Fitting a minibinder to the edge of a peptidase's beta sheet

The surface this binder covers is an exposed beta strand with greasy patches on either side and charged residues around the rim. It belongs to the peptidase S11 D-Ala-D-Ala carboxypeptidase A C-terminal domain-containing protein of a Clostridiales bacterium. All structures and outcomes here are model predictions, and experiments might disagree.

The target sequence is: MKTGYTDKAGICLVSTMPVKGNGIDYRLIGIILGAQTHEDRINKTIELLEYGKNNFIKLKLTDVSEAVDKVYISNSKSGKVNVYPASEFNKIIKTQDFVTTKITYNETVKAPLSKGEKIGTISILVNGEEIGQVDATVNENIEKANILVRIVRAFINLF

The 65-residue starting binder is: DEEDEELFEEIIEQLEKYEELSEDGNPMMVLIVIEDEDLRELAEKIAEYVKKNLKKISKVTVINA

Folding the sequences together gives this model.
């Protein structure tokens, strides 16, 4: 949509289109500042919107249904337990961006744990820069091991 | 200057209109292309305003032609 023209600013346009069918849907807004002609403005708008569509994607970077780690939980019946993000984290990134996650656990994590209890923090990094955090959690109650099981485990660890 | 301020206000008004008319809560991304380097300060002013004030716009990128 054309917004205005001045001698200094040249021809400017604000335009928009939906981006669908690749990643999570989002809306792209293009702004051209200083086009030389009205025809150039139209052509540059098409190029800008196609550039955006081809170079940016909205992704689910954490998913509550996907385990991100498996760790021993002290005093637990289970021993090893899957760790999940407590919430979904979505972000528009460049298609060539490198995404990593890092988990930092609370100083003490031991049974019993309730479903959904925070046991740490998941940091989301894009090209090595942290862009957000979500809680690390368990998706089921983690019960305490009985006294006999804990004694046996302690004895094994000594040897 | 005065022409830059008029253009700034017009562009922001249009972005606010797009934000109000978004009914599905989809996040938006703004791309700003500078065809004339004299307009870089205007482009950066727009980007800063959007980052601070337009919550549904989750990413703003300024690019040179």
């Amino acid at each position: 949509m054309k917004t205005g023209y001045t001698d200094k600013a040249g021809i400017c346009l604000v335009s928009t289109m939906p981006v669908k069918g690749n990643g999570i849907d989002y809306r792209l807004i293009g702004i051209i500042l200083g086009a030389q002609t009205h025809e150039d403005r139209i052509n540059k708008t098409i190029e800008l919107l196609e550039y955006g569509k081809n170079n940016f994607i909205k992704l689910k970077l954490t998913d509550v249904s996907e385990a991100v780690d498996k760790v021993y939980i002290s005093n637990s019946k289970s021993g090893k337990v899957n760790v999940y993000p407590a919430s979904e984290f979505n972000k528009i990134i460049k298609t060539q961006d490198f995404v990593t996650t890092k988990i930092t656990y609370n100083e003490t994590v031991k049974a019993p744990l309730s479903k959904g209890e925070k046991i740490g923090t998941i940091s989301i990094l894009v090209n090595g820069e942290e862009i957000g955090q979500v809680d690390a959690t368990v998706n089921e109650n983690i019960e305490k091991a009985n006294i006999l099981v804990r004694i046996v485990r302690a004895f094994i660890n000594l040897f | 200057d005065e022409e830059d301020e008029e253009l700034f206000e017009e562009i922001i008004e249009q972005l606010e209109k797009y934000e109000e008319l978004s009914e599905d809560g989809n996040p938006m991304m703004v791309l700003i292309v500078i065809e004339d380097e004299d307009l870089r300060e205007l482009a950066e002013k727009i980007a800063e305003y959007v980052k601070k004030n337009l919550k549904k716009i989750s990413k703003v990128t300024v690019i040179n032609a």

The binder pairs its first strand with the target's, making backbone hydrogen bonds to target Arg27, Ile29, Ile31 and Leu33, while two helices rest alongside. Each trial modifies the incumbent, the best design so far. Residues are the binder's unless marked as the target's.

Does the binder hold on more tightly with valine in place of Leu31, glutamine in place of Glu35 and tryptophan in place of Lys59? Seemingly not; its predicted grip loosens, and the starting design stays. On the paired strand, Val31 trades target Leu28 and Phe56 for target Tyr51. Gln35 loses a backbone hydrogen bond and the salt bridge to target Lys44, and Trp59 leaves target Ile92. Any of these losses could matter.

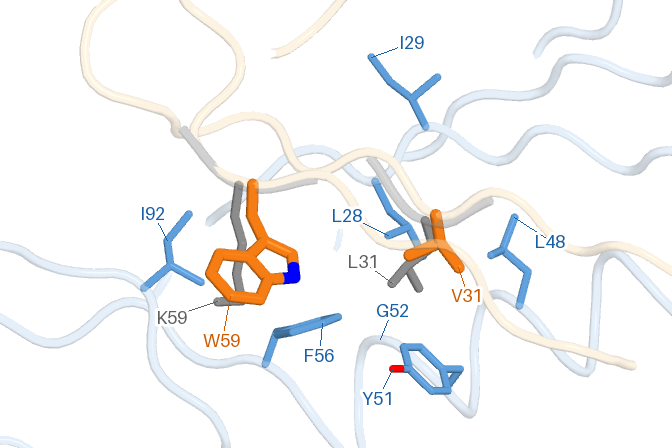
Valine in place of Leu31 and tryptophan in place of Lys59, old side chains gray and new orange, with target residues including Leu28, Phe56 and Ile92 in blue. Only one of the repeated predictions is pictured each time, with dashes for its possible hydrogen bonds; a bond that most other predictions lack is treated as absent in the text.

Is a variant with lysine in place of Glu10, threonine in place of Ile32 and lysine in place of Leu39 worth pursuing? Yes, it is predicted to bind better and becomes the incumbent. Lys10 and Leu7 now lean on target Tyr5, perhaps seating the first helix better. Thr32 keeps the same partners, while Lys39 retains target Leu33 but loses target Ala9.

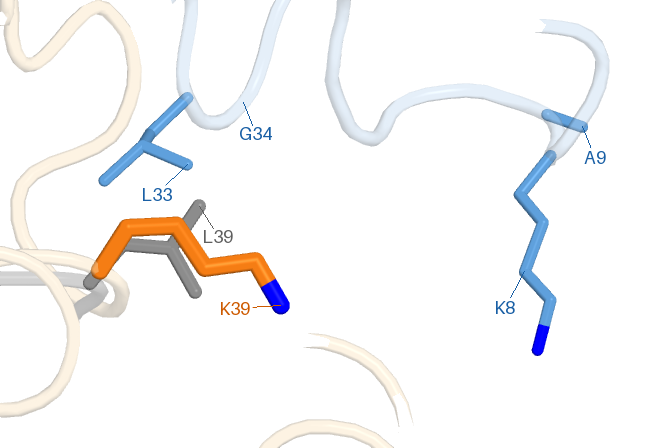
Lysine in place of Leu39, near target Ala9 and Leu33.

Would methionine in place of Leu31, leucine in place of Val33 and tyrosine in place of Lys39 be a gain or a loss? Neither, by prediction, so none is kept. Met31 reaches target Leu28 but leaves target Tyr51, Leu33 adds target Lys44, and Tyr39 adds target Cys12 and Gly34. The wider contact brings no evident benefit.

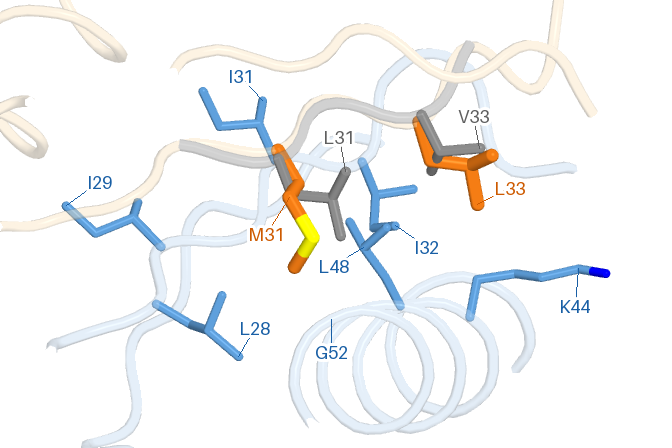
Methionine in place of Leu31 and leucine in place of Val33, near target Leu28, Lys44 and Leu48.

Before ordering a variant with methionine in place of Glu6, alanine in place of Val33 and valine in place of Ile34, should we expect better or worse binding? About the same is expected, and the incumbent stays. Met6 finds target Lys8, and Val34 remains peripheral. Ala33 loses target Ile32 but keeps its backbone hydrogen bonds, which may make its small size tolerable.

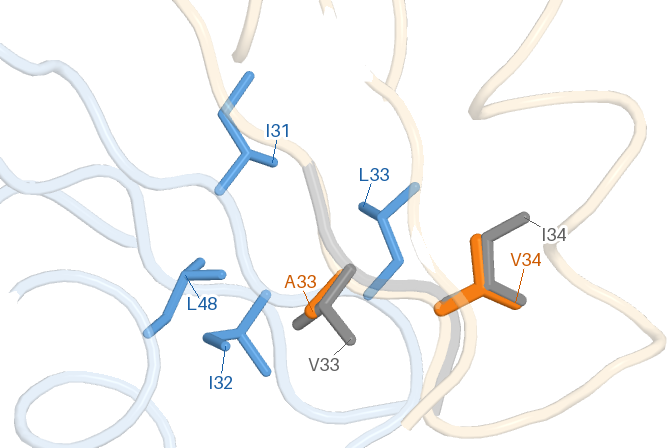
Alanine in place of Val33 and valine in place of Ile34, near target Ile32, Leu33 and Leu48.

Will aspartate in place of Pro27, isoleucine in place of Thr32 and methionine in place of Glu35 let the binder engage more strongly? Yes, in the model, and all three carry forward. In the loop before the strand, Asp27 forms a salt bridge with target Lys58. At the far end, Met35 gives up the bridge to target Lys44 but meets target Ile32 and removes a negative charge near target Asp40. Either loop could be responsible, as could the restored Ile32, a greasier partner for target Ile31 and Leu33.

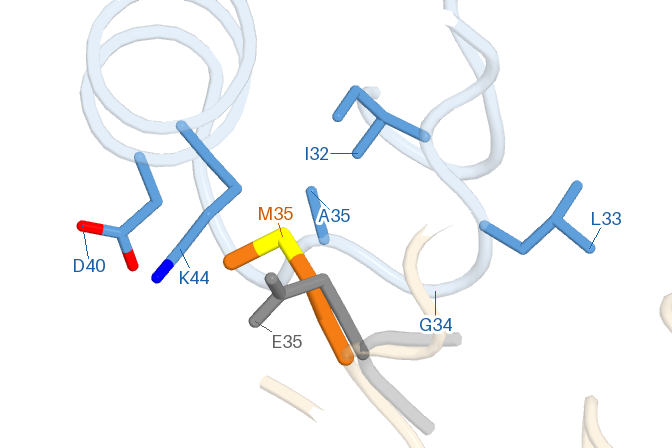
Methionine in place of Glu35, near target Ile32, Asp40 and Lys44.

Is a variant with leucine in place of Asp27, phenylalanine in place of Met28 and glutamine in place of Ile63 an improvement? No, it is a predicted step backward and is dropped. Leu27 cannot pair charges with target Lys58, and polar Gln63 only grazes target Tyr51, both plausible costs. Phe28 keeps methionine's partners.

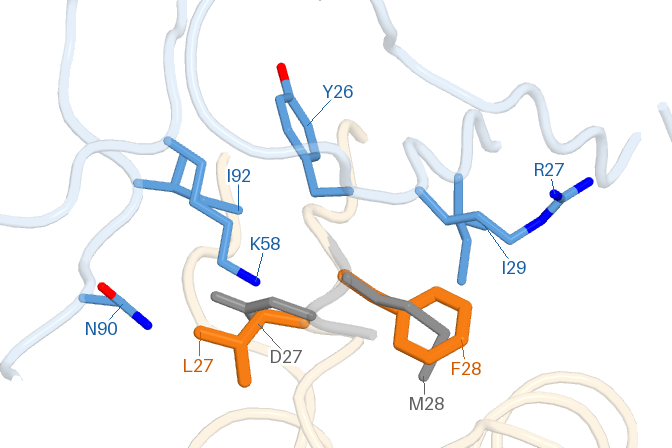
Leucine in place of Asp27 and phenylalanine in place of Met28, near target Arg27, Ile29 and Lys58.

Do lysine in place of Glu6, arginine in place of Val33 and leucine in place of Ala43 tighten the hold? Seemingly not; the computed grip stays similar, and the incumbent remains. Arg33 gains a salt bridge to target Glu47 but loses a backbone hydrogen bond to target Leu33, possibly an even trade. Leu43 meets that same leucine, while Lys6 makes no lasting contact.

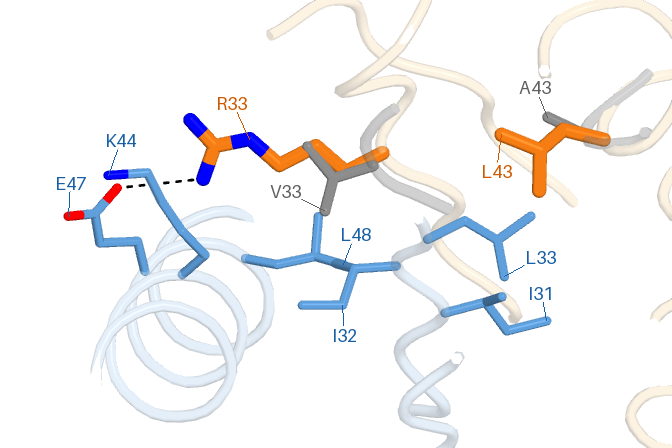
Arginine in place of Val33 and leucine in place of Ala43, near target Leu33 and Glu47.

Is it worth pursuing leucine in place of Val30, tryptophan in place of Ile32 and tryptophan in place of Ala43? No, modelled binding is worse, so they are set aside. Leu30 and Trp32 reach no new partners, Trp43 has no stable one, and Ile11 loses target Ile31. The added bulk may crowd the helices against the strand.

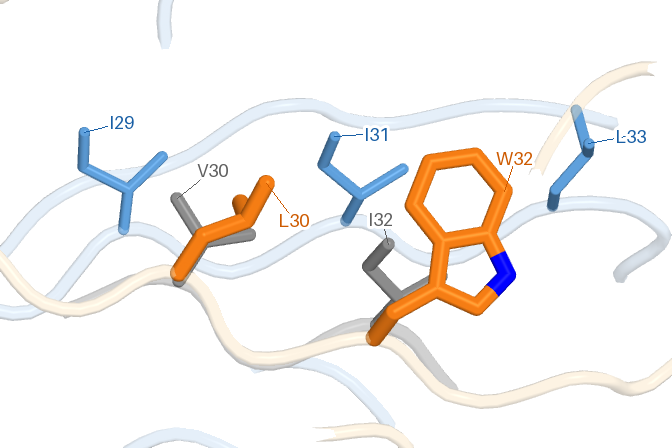
Leucine in place of Val30 and tryptophan in place of Ile32, near target Ile29, Ile31 and Leu33.

Would alanine in place of Met29, glutamate in place of Met35 and phenylalanine in place of Lys39 be a gain or a loss? A predicted loss, leaving the incumbent standing. Ala29 falls short of target Leu28 and Phe56, and Glu35 regains its salt bridge but leaves target Ile32. Phe39 spreads over more of the target, apparently without making up for the lost packing.

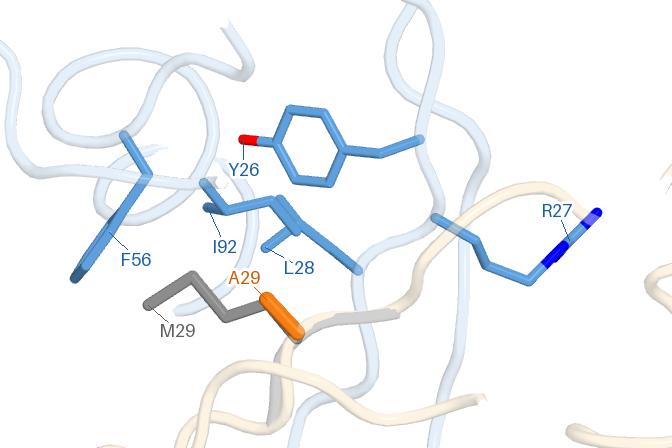
Alanine in place of Met29, near target Tyr26, Leu28, Phe56 and Ile92.

If we order leucine in place of Val33, tyrosine in place of Lys39 and leucine in place of Ile63, is binding better or worse? Better; predicted binding improves, making this the incumbent. On the second helix, Tyr39 adds target Ile11 and Gly34. Leu33 keeps valine's partners, and Leu63 stays against target Tyr51. Leu33 and Tyr39 gave no gain alongside Met31 in an earlier incumbent, so Leu63 or the changed background may matter. The contacts do not settle it.

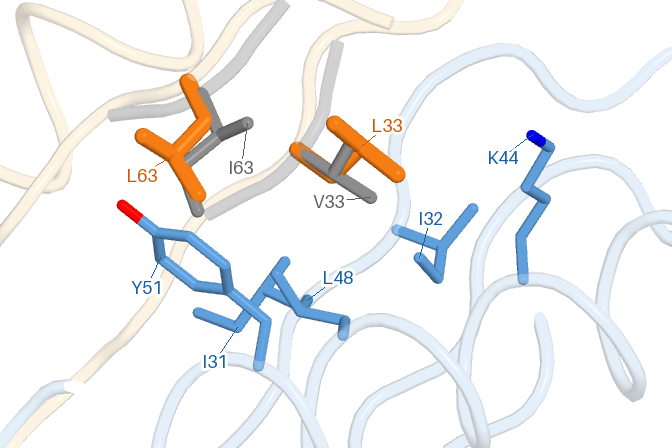
Leucine in place of both Val33 and Ile63, near target Ile32, Leu48 and Tyr51.

Will glycine in place of Glu23, valine in place of Met29 and alanine in place of Val30 strengthen engagement? No, it is computed to be about as strong, and none is adopted. Val29 preserves all of methionine's partners, while Ala30 loses target Ile31 and only brushes target Ile29. Position 23 stays off the interface.

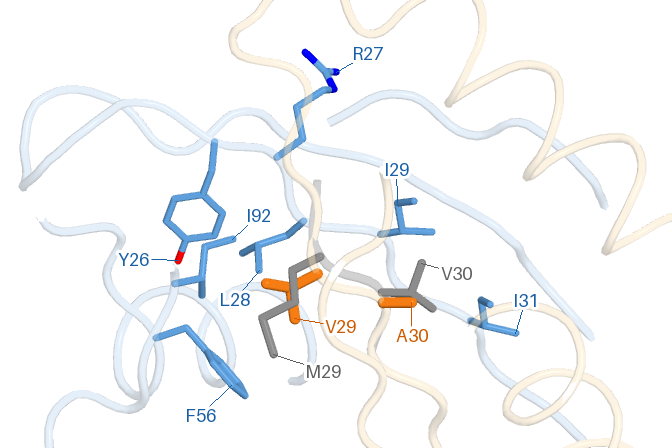
Valine in place of Met29 and alanine in place of Val30, near target Leu28, Ile29 and Ile31.

Does lysine in place of Gln14, again with valine in place of Met29 and alanine in place of Val30, improve on the incumbent? No, it is predicted to be on par and is not kept. The strand replacements behave as before. Lys14 loses target Gly4 and Tyr5 and scarcely meets target Val14, suggesting that glutamine's contacts are dispensable here.

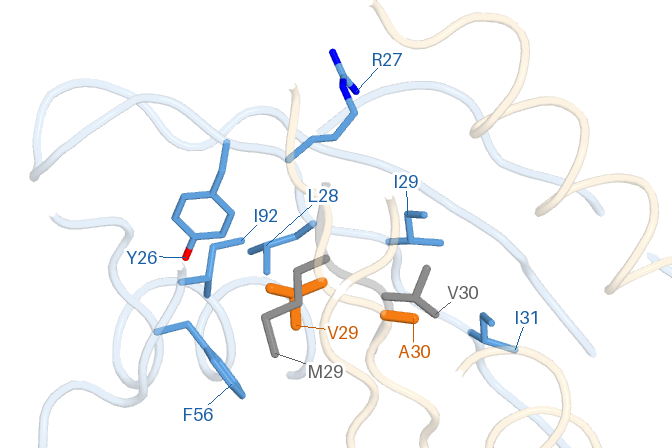
Valine in place of Met29 and alanine in place of Val30, near target Ile29, Phe56 and Ile92.

Is the hold tighter with leucine in place of Tyr18, isoleucine in place of Leu31 and leucine in place of Tyr39? Seemingly not; the modelled grip is similar, and the incumbent stays. Ile31 matches leucine's contacts. Leu18 loses a hydrogen bond and some packing but keeps target Ile29, while Leu39 keeps target Leu33. Neither aromatic ring appears essential.

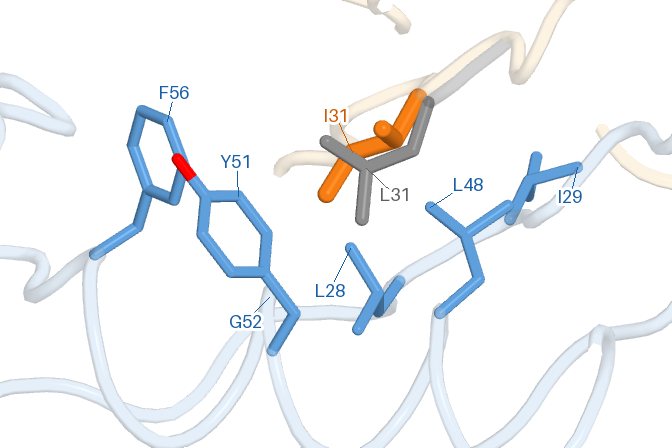
Isoleucine in place of Leu31, near target Leu28 and Leu48.

Is a variant with asparagine in place of Met29, histidine in place of Leu31 and asparagine in place of Ala43 worth pursuing? No, it is predicted to bind far worse and is discarded. Asn29 loses target Tyr26, Leu28 and Phe56. His31 also leaves target Leu28, though it reaches target Gly52 and Phe56, and Asn43 stays marginal. The backbone hydrogen bonds survive, so the likely cost is placing polar groups on a greasy patch.

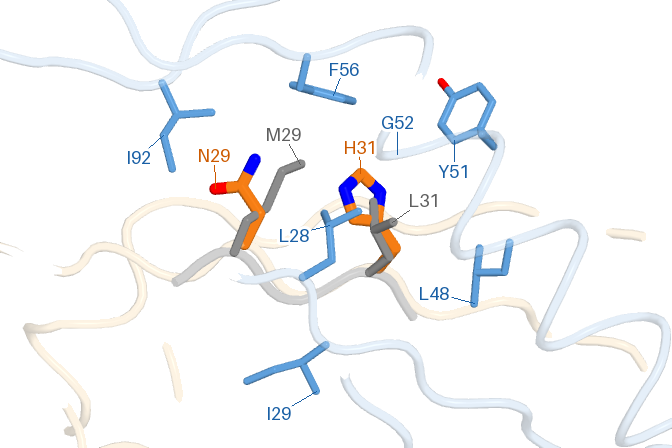
Asparagine in place of Met29 and histidine in place of Leu31, near target Leu28, Leu48 and Phe56.

Would tryptophan in place of Lys10, threonine in place of Tyr18 and methionine in place of Ile57 be a gain or a loss? Neither in the model, so the incumbent remains. Trp10 exchanges target Tyr5 for a broader patch including target Lys8 and Cys12. Thr18 retains only target Ile29, which Met57 also meets. Gains and losses may cancel.

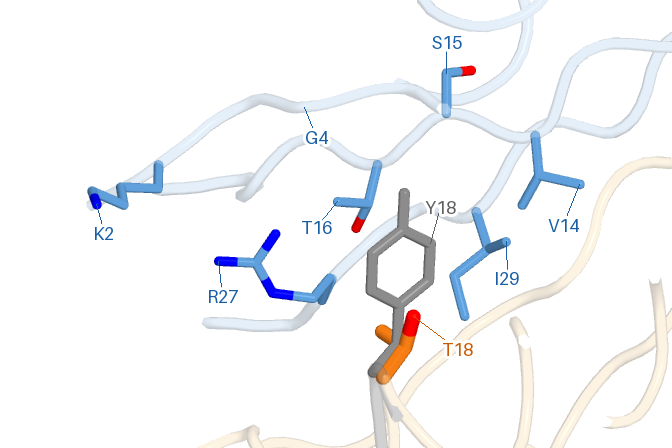
Threonine in place of Tyr18, near target Gly4, Val14, Thr16 and Ile29.

Would ordering valine in place of Leu15, valine in place of Met29 and asparagine in place of Asp36 get us a better or worse binder? Neither; predicted binding is about the same, and none carries forward. All three keep their partners. Elsewhere, Asp27 loses its salt bridge while Glu3 gains one with target Lys8.

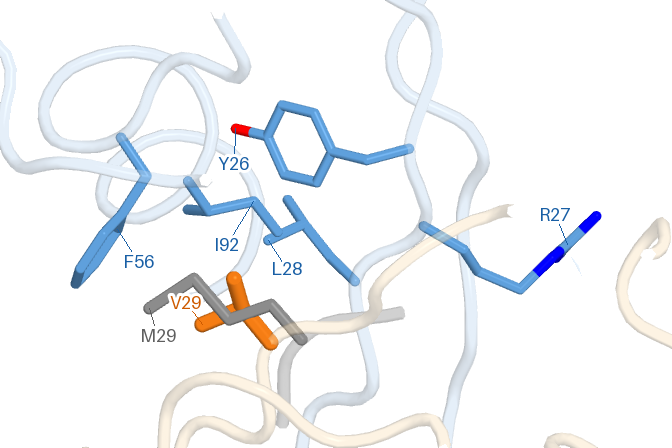
Valine in place of Met29, near target Tyr26, Leu28, Phe56 and Ile92.

Will leucine in place of Gln14, glutamate in place of Val30 and glutamate in place of Ile34 let the binder engage more strongly? No, far less strongly by prediction, so the incumbent stands. Leu14 keeps only target Val14, and Glu34 skims target Leu33. Glu30 loses target Ile29 and sets a charge against target Ile31. Since alanine is tolerated at 30, burying that charge is a likelier cause than lost packing, though no trial isolates it.

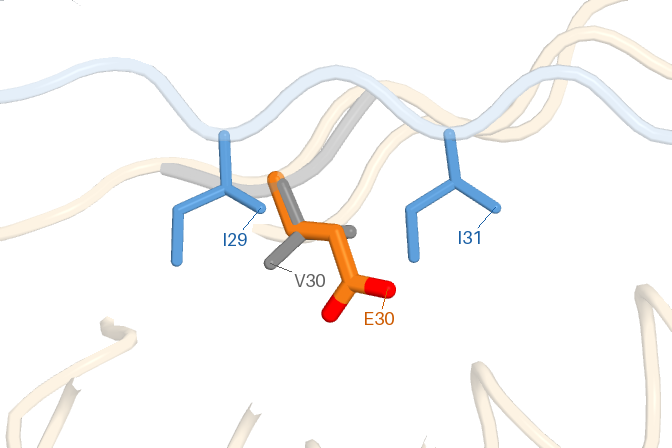
Glutamate in place of Val30, near target Ile29 and Ile31.

The best design overall carries the replacements Lys10, Asp27, Leu33, Met35, Tyr39 and Leu63, and is predicted to bind far better than the start. Its sequence is: DEEDEELFEKIIEQLEKYEELSEDGNDMMVLILIMDEDYRELAEKIAEYVKKNLKKISKVTVLNA

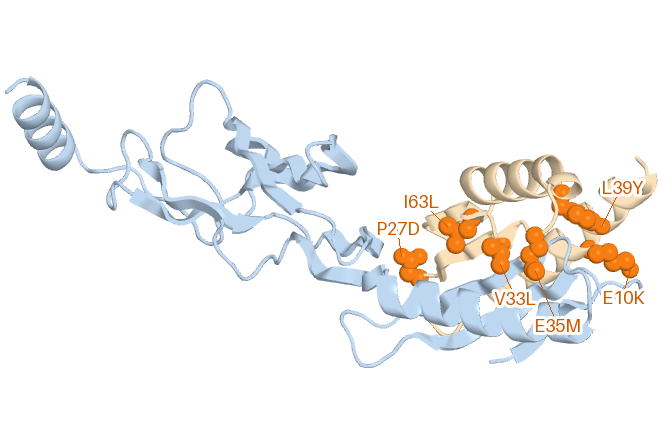
The final complex, with the target pale blue, the binder pale orange and side chains that differ from the start as orange spheres.

Against this target, the predictions favor a paired strand that is hydrophobic on both faces. On one face, methionine or valine at 29 and leucine, isoleucine or methionine at 31 cover the patch around target Leu28, Leu48 and Phe56. On the other, valine or alanine at 30 and isoleucine at 32 face target Ile29, Ile31 and Leu33, supported by Ile11 and Leu15. Positions 18, 33 and 39 are more forgiving.

With less certainty, because the replacements come in groups, the predictions also favor aspartate at 27, methionine at 35 and an aliphatic side chain at 63. They argue against alanine at 29, added bulk across 30, 32 and 43, and above all polar or charged side chains at 29 through 31.